Designing a minibinder against a Caenorhabditis glutathione transferase

Target sequence: MTKYRLHYFNARGYAEASRAMFHMAGVEFEDVRYEIDDWIKEENTLKNEMPFGQMPVLEVDGEKIPQSVAIARFVANQLGFAGQTPVEKAWADAFTDLYKDFLIDMKPWAMIAFGYPGAAGDRDELKKTSLDPAKEKYFKLLSKRLEKSKSGFLLDSGISFPDLFFFETTTSLIELEKGFLGTDFPVVNAYFKRIAEHPKLKPYLETRPYSSK

Starting binder, 66 residues: QESPDDTFAEIVLRRLRRMQERRLAQLHRDGGEAGRRATMADVEPESTRASAMSVLMQLAGVEELV

Backbone model:
Amino acid sequence: MTKYRLHYFNARGYAEASRAMFHMAGVEFEDVRYEIDDWIKEENTLKNEMPFGQMPVLEVDGEKIPQSVAIARFVANQLGFAGQTPVEKAWADAFTDLYKDFLIDMKPWAMIAFGYPGAAGDRDELKKTSLDPAKEKYFKLLSKRLEKSKSGFLLDSGISFPDLFFFETTTSLIELEKGFLGTDFPVVNAYFKRIAEHPKLKPYLETRPYSSK
Amino acid sequence: QESPDDTFAEIVLRRLRRMQERRLAQLHRDGGEAGRRATMADVEPESTRASAMSVLMQLAGVEELV
Repeated sequence: MTKYRLHYFNARGYAEASRAMFHMAGVEFEDVRYEIDDWIKEENTLKNEMPFGQMPVLEVDGEKIPQSVAIARFVANQLGFAGQTPVEKAWADAFTDLYKDFLIDMKPWAMIAFGYPGAAGDRDELKKTSLDPAKEKYFKLLSKRLEKSKSGFLLDSGISFPDLFFFETTTSLIELEKGFLGTDFPVVNAYFKRIAEHPKLKPYLETRPYSSK
Repeated sequence: QESPDDTFAEIVLRRLRRMQERRLAQLHRDGGEAGRRATMADVEPESTRASAMSVLMQLAGVEELV
């Protein structure tokens, strides 16, 4: 039986899509959560134990895999959330790259809202120039795809890891900007609700550790 | 209680409130003198995240925001 250990901070962040997939599949994994104090201790060797000096890291029978999207793709392929055919797997990657483009476009606002060091500017102005335009652009693209989807998810074969990346980020955005998802994107609203109420995921979403990130 | 008519945002905010309530109850049980005095303000996302130090160290230890 493959042994999985996922290392990340006590936050949803970049690890949450992978955590969600383990829970959806009912596959046992060790969800290792570090506090910031564990990371910044004077004698801390954790950073040196990580392949790129960063988290998340997934251990698979002792082999350490870094990079949140690489981890999620690996888990998705192991657990059946990465599409069924080579072309569909390519689309899963394309939607995940689209998700990264969404993060890039909202980055100036996100740095303020998530409290990143070096963040500068006025949050309300950055919402107008960064967050809102990113929402308009990318949720329009999501709407177009979802209107044609046979499954109600980004891939016709069913829920996949790009769905979970968009879902987690949008959940966080609503928590930080309560009016973020209004009524302008009914197809996207229904889509995220479908994920939020997915029978294999809902129990985790209702009981998961509290995190403001 | 969730309704079939709830929007996604309503589901998110209700689940957030329930998670905050569970965290507060845990603090009251296990958190010593400070925890026993905790209120909902101490578990709001802004107060939890207002510790910029926790997020600062995450940046040093996480992937760049692309």

All structures and outcomes described here are computed, and none has been measured in an experiment.

1. The binder's E2 forms a salt bridge with the target's K202, and its F8 nestles among the target's F167, T170, I174, L181, F192, K193 and A196. Is E2K+F8V expected to enhance or reduce affinity? Neither, so the starting design stays. K2 faces K202 with like charge, and V8 reaches only F192 and K193. The contacts do not explain why these losses cost so little.

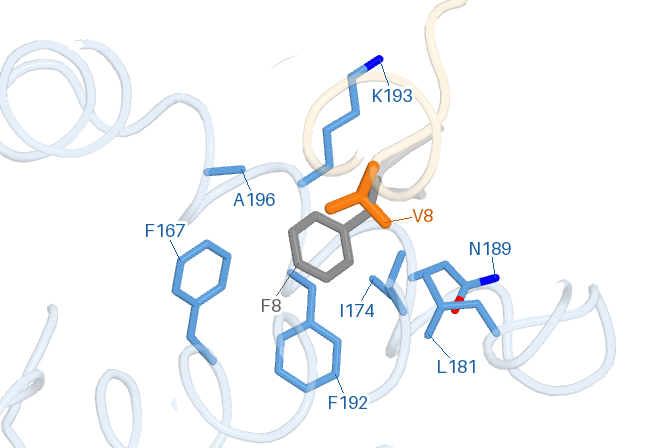
F8V near the target's F167, I174 and F192, with the old side chain gray, the new one orange and target residues blue. Only one of the repeated predictions is pictured each time, with dashes for its possible hydrogen bonds; a bond that most other predictions lack is treated as absent in the text.

2. The binder's R15, near F8 on the first helix, forms a salt bridge with the target's E206 and a hydrogen bond to its A196 backbone. Will F8S+R15V let the binder engage the target more strongly? No, far less strongly, by prediction. The binder can no longer be placed reliably. Serine is a poor partner for a nonpolar patch and valine cannot form a salt bridge, so either replacement could be responsible.

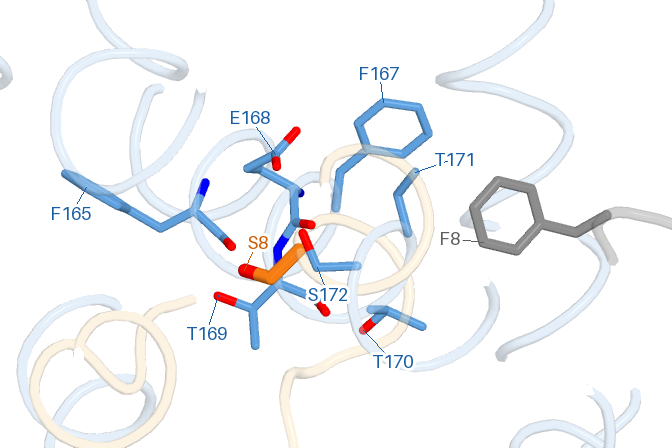
F8S overlaid on the earlier pose, with the target's F167, T170 and T171.

3. The binder's L16 lies against the target's E175 and Y210. Would the binder bind better or worse after L16V? Worse, the prediction says. V16 keeps E175 but loses Y210, although the binder's Q20 gains a hydrogen bond to that tyrosine. In this pose, valine is probably too short to reach the ring.

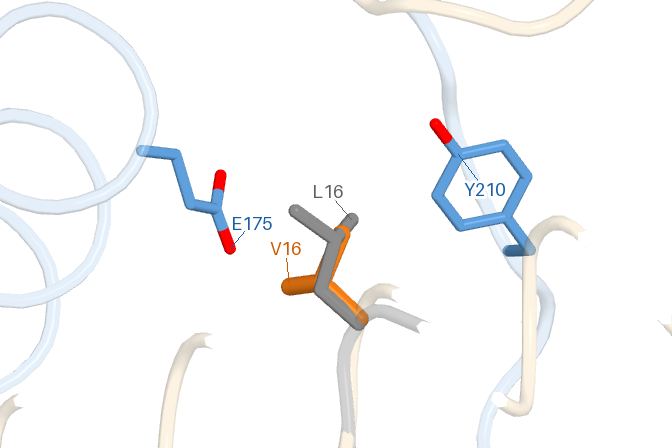
L16V beside the target's E175 and Y210.

4. The binder's R22 donates a hydrogen bond to the backbone of the target's E206. Is R22A expected to raise or lower affinity? Neither, and it is not kept. A22 makes no lasting contact, while the binder's M53 picks up the target's F114. The lost bond may be worth little because water can replace it.

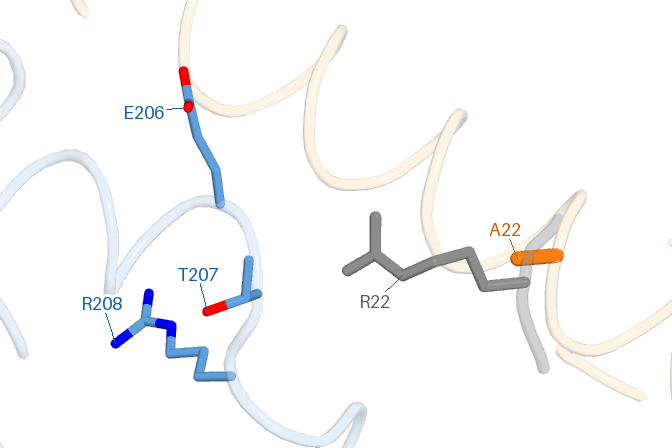
R22A near the target's E206, T207 and R208.

5. The binder's M19 rests on the target's Y210, while its E63 touches the target's Y14 and Q67 and hydrogen-bonds to S68. Will M19Q+E63D strengthen engagement? No, it is predicted to be about as strong, and the starting design stands. Q19 still lies on Y210, and D63 keeps Y14 and a hydrogen bond to S68. Both replacements seem to preserve enough of the old interactions.

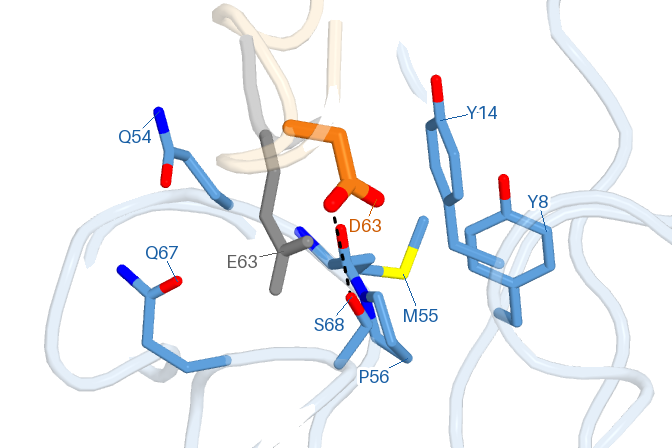
E63D with the target's Y14, Q67 and S68.

6. The binder's S54, on its third helix, has no lasting target contact, and its E64 only grazes the target's Y14 and Q54. Would binding be better or worse after S54N+E64D? Far better, as modelled, and this becomes the best design so far. The binder shifts position. N54 lies against the target's R12 and hydrogen-bonds to its backbone, while D64 meets the target's Y116. The binder's S47 now contacts the target's Y210, which L16 and Q20 leave. Asparagine's longer reach may anchor this arrangement, but this step alone cannot separate the replacements.

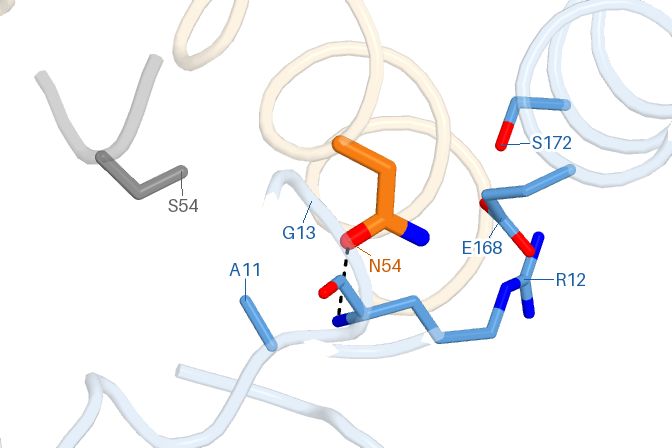
S54N near the target's A11, R12 and G13, with the old binder overlaid on the new pose.

7. The binder's L59 now sits against the target's L103, K107 and M111, and its L65 against the target's Y116. Is L59A+L65Q expected to be affinity-enhancing or affinity-reducing? Strongly reducing. Neither new residue holds a contact, the pose moves, and the binder's S51 loses its hydrogen bond to the target's E175. Shrinking one leucine and making the other polar probably removes nonpolar surface that holds this end of the binder down.

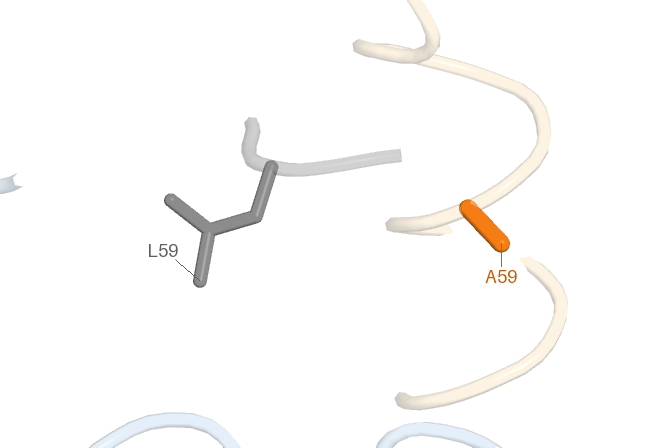
L59A, with the old binder overlaid on the new pose and no target residue close enough to draw.

8. The binder's A50 rests against the target's S212. Will A50D let the binder engage more strongly? No, far less strongly, according to the prediction. D50 only brushes the target's S212 and K213, forming no salt bridge with the lysine. The binder shifts, and its S47 and S51 lose their hydrogen bonds. A larger, charged group probably cannot fit where alanine's methyl does.

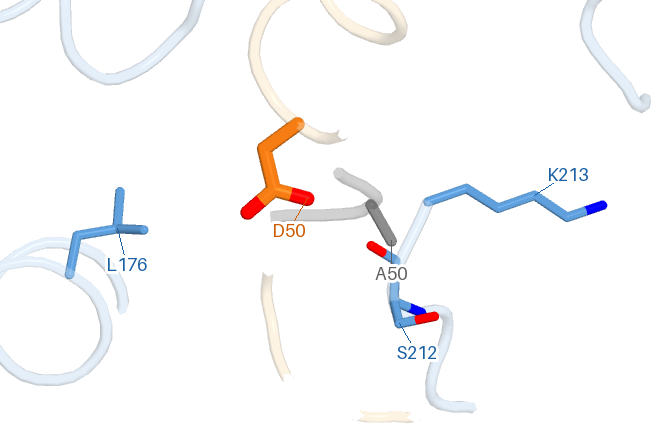
A50D near the target's L176, S212 and K213, with the old binder overlaid on the new pose.

9. In the best design so far, the binder's E63 hydrogen-bonds to the target's W39 and forms a salt bridge with K47. Would the binder fare better or worse with E63A? Neither: predicted binding is similar, so E63 stays. A63 merely skims the target's I40. Polar bonds from a loop near the chain's end may repay little more than the cost of shedding water and holding still.

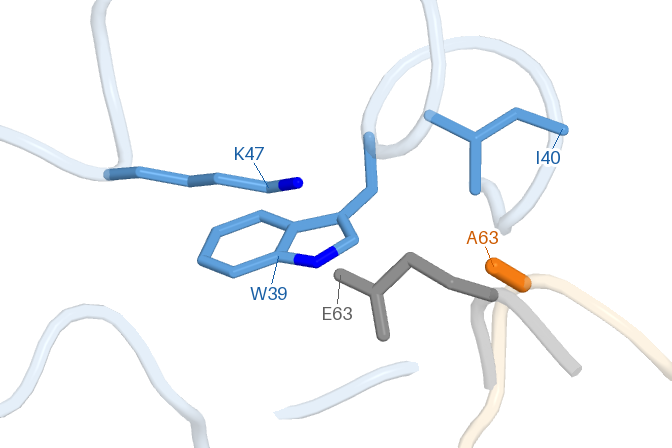
E63A with the target's W39, I40 and K47.

10. The binder's L16 now touches only the target's E175, and its R23 lies along the target's Y210. Is L16E+R23M expected to enhance or reduce affinity? Neither, and the pair is set aside. E16 still touches E175 despite the like charge, M23 stays on Y210, and the binder's N54 gains a hydrogen bond to the target's G13 backbone. Methionine plausibly mimics arginine's nonpolar stem, and position 16 may matter less now that it is away from Y210.

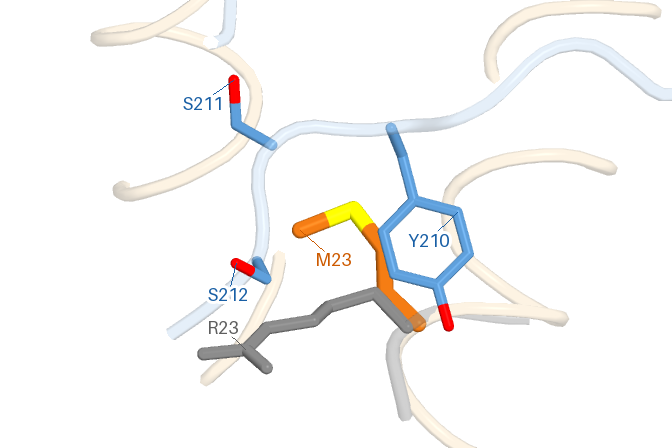
R23M beside the target's Y210, S211 and S212.

11. The binder's E46 makes only glancing contact with the target's Y210 and S212. Will E46R make engagement stronger? No, it is computed to be far weaker. R46 finds no steady partner, the pose changes, and the binder's S47 leaves Y210. The faint original contacts do not explain so large a loss, though a positive charge may be unwelcome near the target's terminal K213.

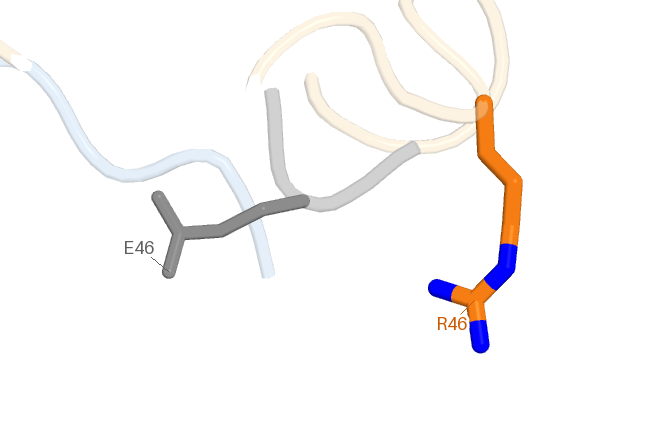
E46R, with the old binder overlaid on the new pose and no target residue within drawing range.

12. The binder's G61, in the loop after the third helix, has no steady target contact in this pose. Would binding be better or worse after G61P? Better, by prediction, so P61 joins N54 and D64 in the best design so far. Proline makes no steady contact either. The binder's N54 gains the hydrogen bond to the target's G13, but that also appears in step 10 without benefit. More likely, proline stiffens the loop in a useful shape.

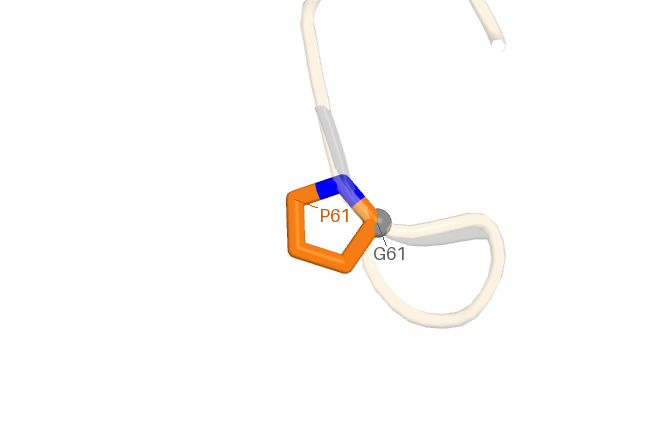
G61P, with no target residue near enough to draw.

13. The binder's D64 leans on the target's Y116. Is D64E expected to increase or decrease affinity? Neither, so D64 remains. E64 keeps the contact and adds a hydrogen bond to Y116. Since restoring the original glutamate costs nothing evident, S54N is probably the main source of the gain in step 6.

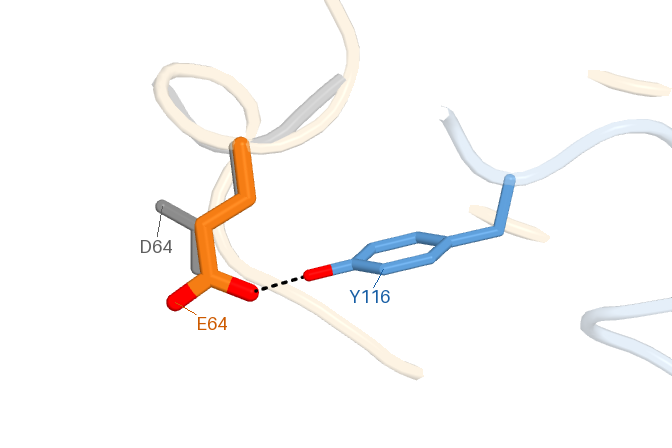
D64E beside the target's Y116.

14. The binder's L56 fits against the target's M111, F114 and Y116. Will L56E let the binder hold the target more strongly? No, far less strongly, as modelled. E56 has no stable contact, the binder moves, and its E46 and S47 lose their hydrogen bonds to the target's Y210. A carboxylate is costly to bury against methionine and aromatic rings, which likely drives it off this patch.

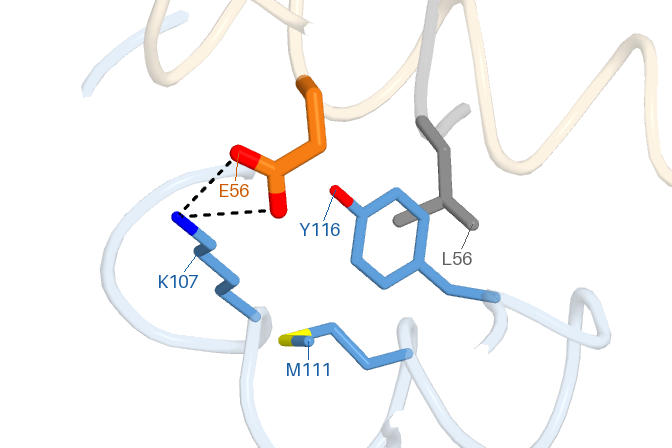
L56E near the target's K107, M111 and Y116, with the old binder overlaid on the new pose.

15. The binder's F8 still occupies the target patch around F167, L181 and F192, and its L13 touches the target's I174 and K178. Would binding be better or worse after F8P+L13M? Far worse, the prediction suggests, and no dependable pose emerges. Proline removes the aromatic ring and may distort the helix, making it the likelier cause, but L13M is not tested alone.

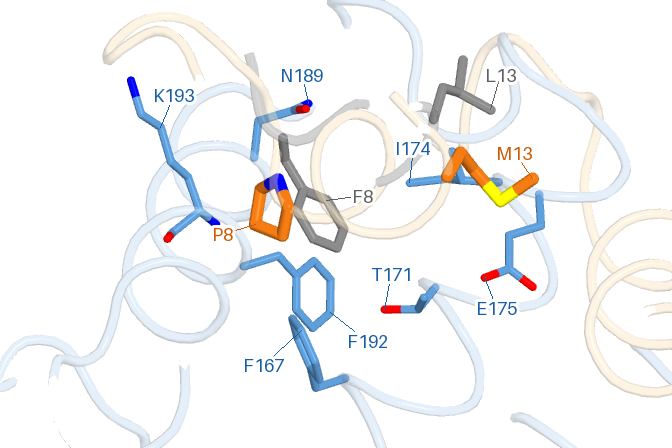
F8P+L13M overlaid on the earlier pose, with the target's F167, I174 and F192.

16. The binder's L59 contacts the target's L103, K107 and M111, and its backbone hydrogen-bonds to K107. Is L59H expected to be affinity-enhancing or affinity-reducing? Strongly reducing. In a shifted pose, H59 lies against the target's I40 and E43 instead, hydrogen-bonding to the latter. Together with step 7, this suggests that the original site needs leucine's nonpolar bulk, which neither a methyl nor a polar ring supplies.

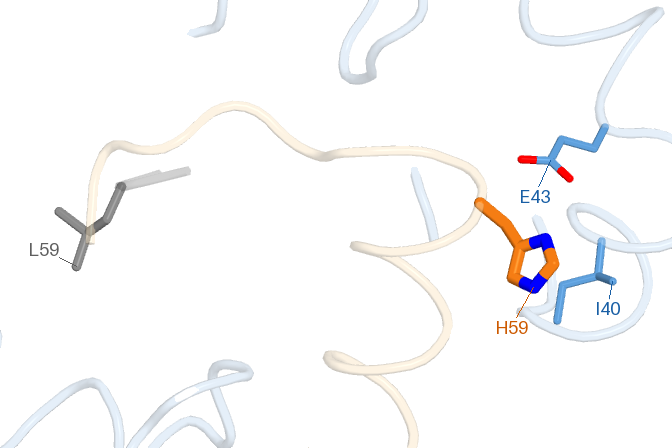
L59H with the target's I40 and E43, and the old binder overlaid on the new pose.

17. The binder's I11 lies along the target's K193 and E197, and its V55 tucks against the target's F114, S172 and L173. Will I11A+V55F strengthen engagement? No, it is predicted to be far weaker. Neither new residue keeps a steady contact, and the binder's R15 loses its hydrogen bond to the target's A196. Alanine may be too short and phenylalanine too bulky, but their effects cannot be separated.

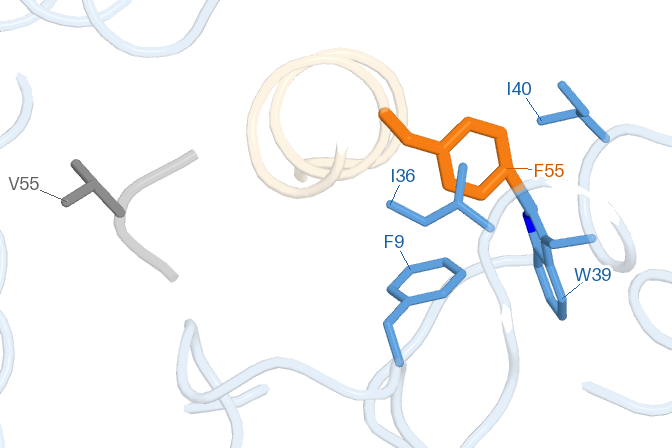
V55F near the target's F9, I36, W39 and I40, with the old binder overlaid on the new pose.

18. The binder's R15 lies against the target's E206, forms a salt bridge with it and hydrogen-bonds to the A196 backbone. Would the binder bind better or worse after R15K? Worse, as computed, and the replacement is dropped. K15 keeps the salt bridge but loses the packing and the backbone bond. Charge alone seems insufficient: arginine's broad guanidinium group can serve both partners at once.

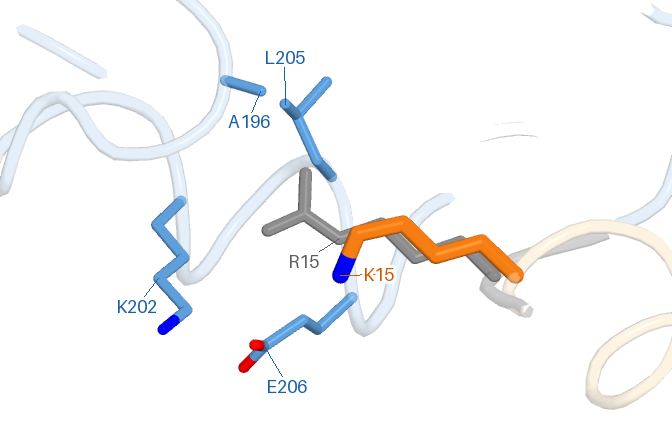
R15K with the target's A196, K202, L205 and E206.

The best design overall comes from step 12, carries S54N+G61P+E64D, and is predicted to bind far better than the starting design.

Final sequence: QESPDDTFAEIVLRRLRRMQERRLAQLHRDGGEAGRRATMADVEPESTRASAMNVLMQLAPVEDLV

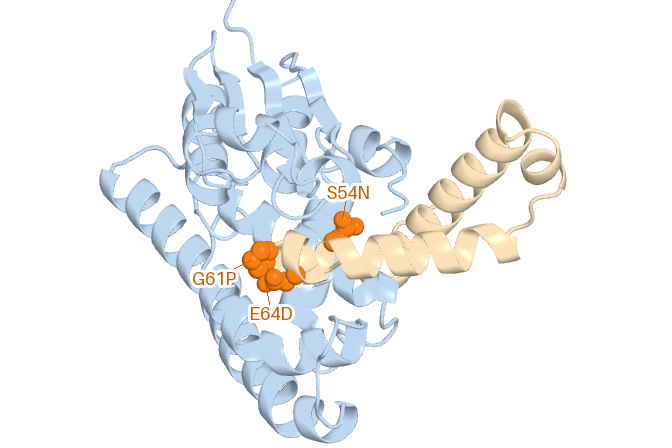
The whole final complex, with the target pale blue, the binder pale orange and side chains that differ from the start as orange spheres.

What does this target want from a binder? The predictions favor a third helix that lays leucines at 56 and 59 against the target's L103, M111, F114 and Y116, with asparagine at 54 bonding to the target's R12 and G13 backbone. They also favor keeping the binder's small A50, its acidic E46 and, less certainly, its compact V55, with proline at 61 in the following loop.

On the first helix, they favor arginine at 15 to link the target's A196 and E206, and a nonpolar residue at 8 facing the target's F192. Phenylalanine covers that patch most fully, though valine is tolerated alongside E2K. Binder positions 19, 22, 23, 63 and 64 accept the replacements tried, while 16 seems sensitive when it touches the target's Y210.

The predictions argue against charged or polar groups in place of the binder's L56 and L59, aspartate at 50, arginine at 46, lysine at 15 and, on evidence from paired replacements only, serine or proline at 8.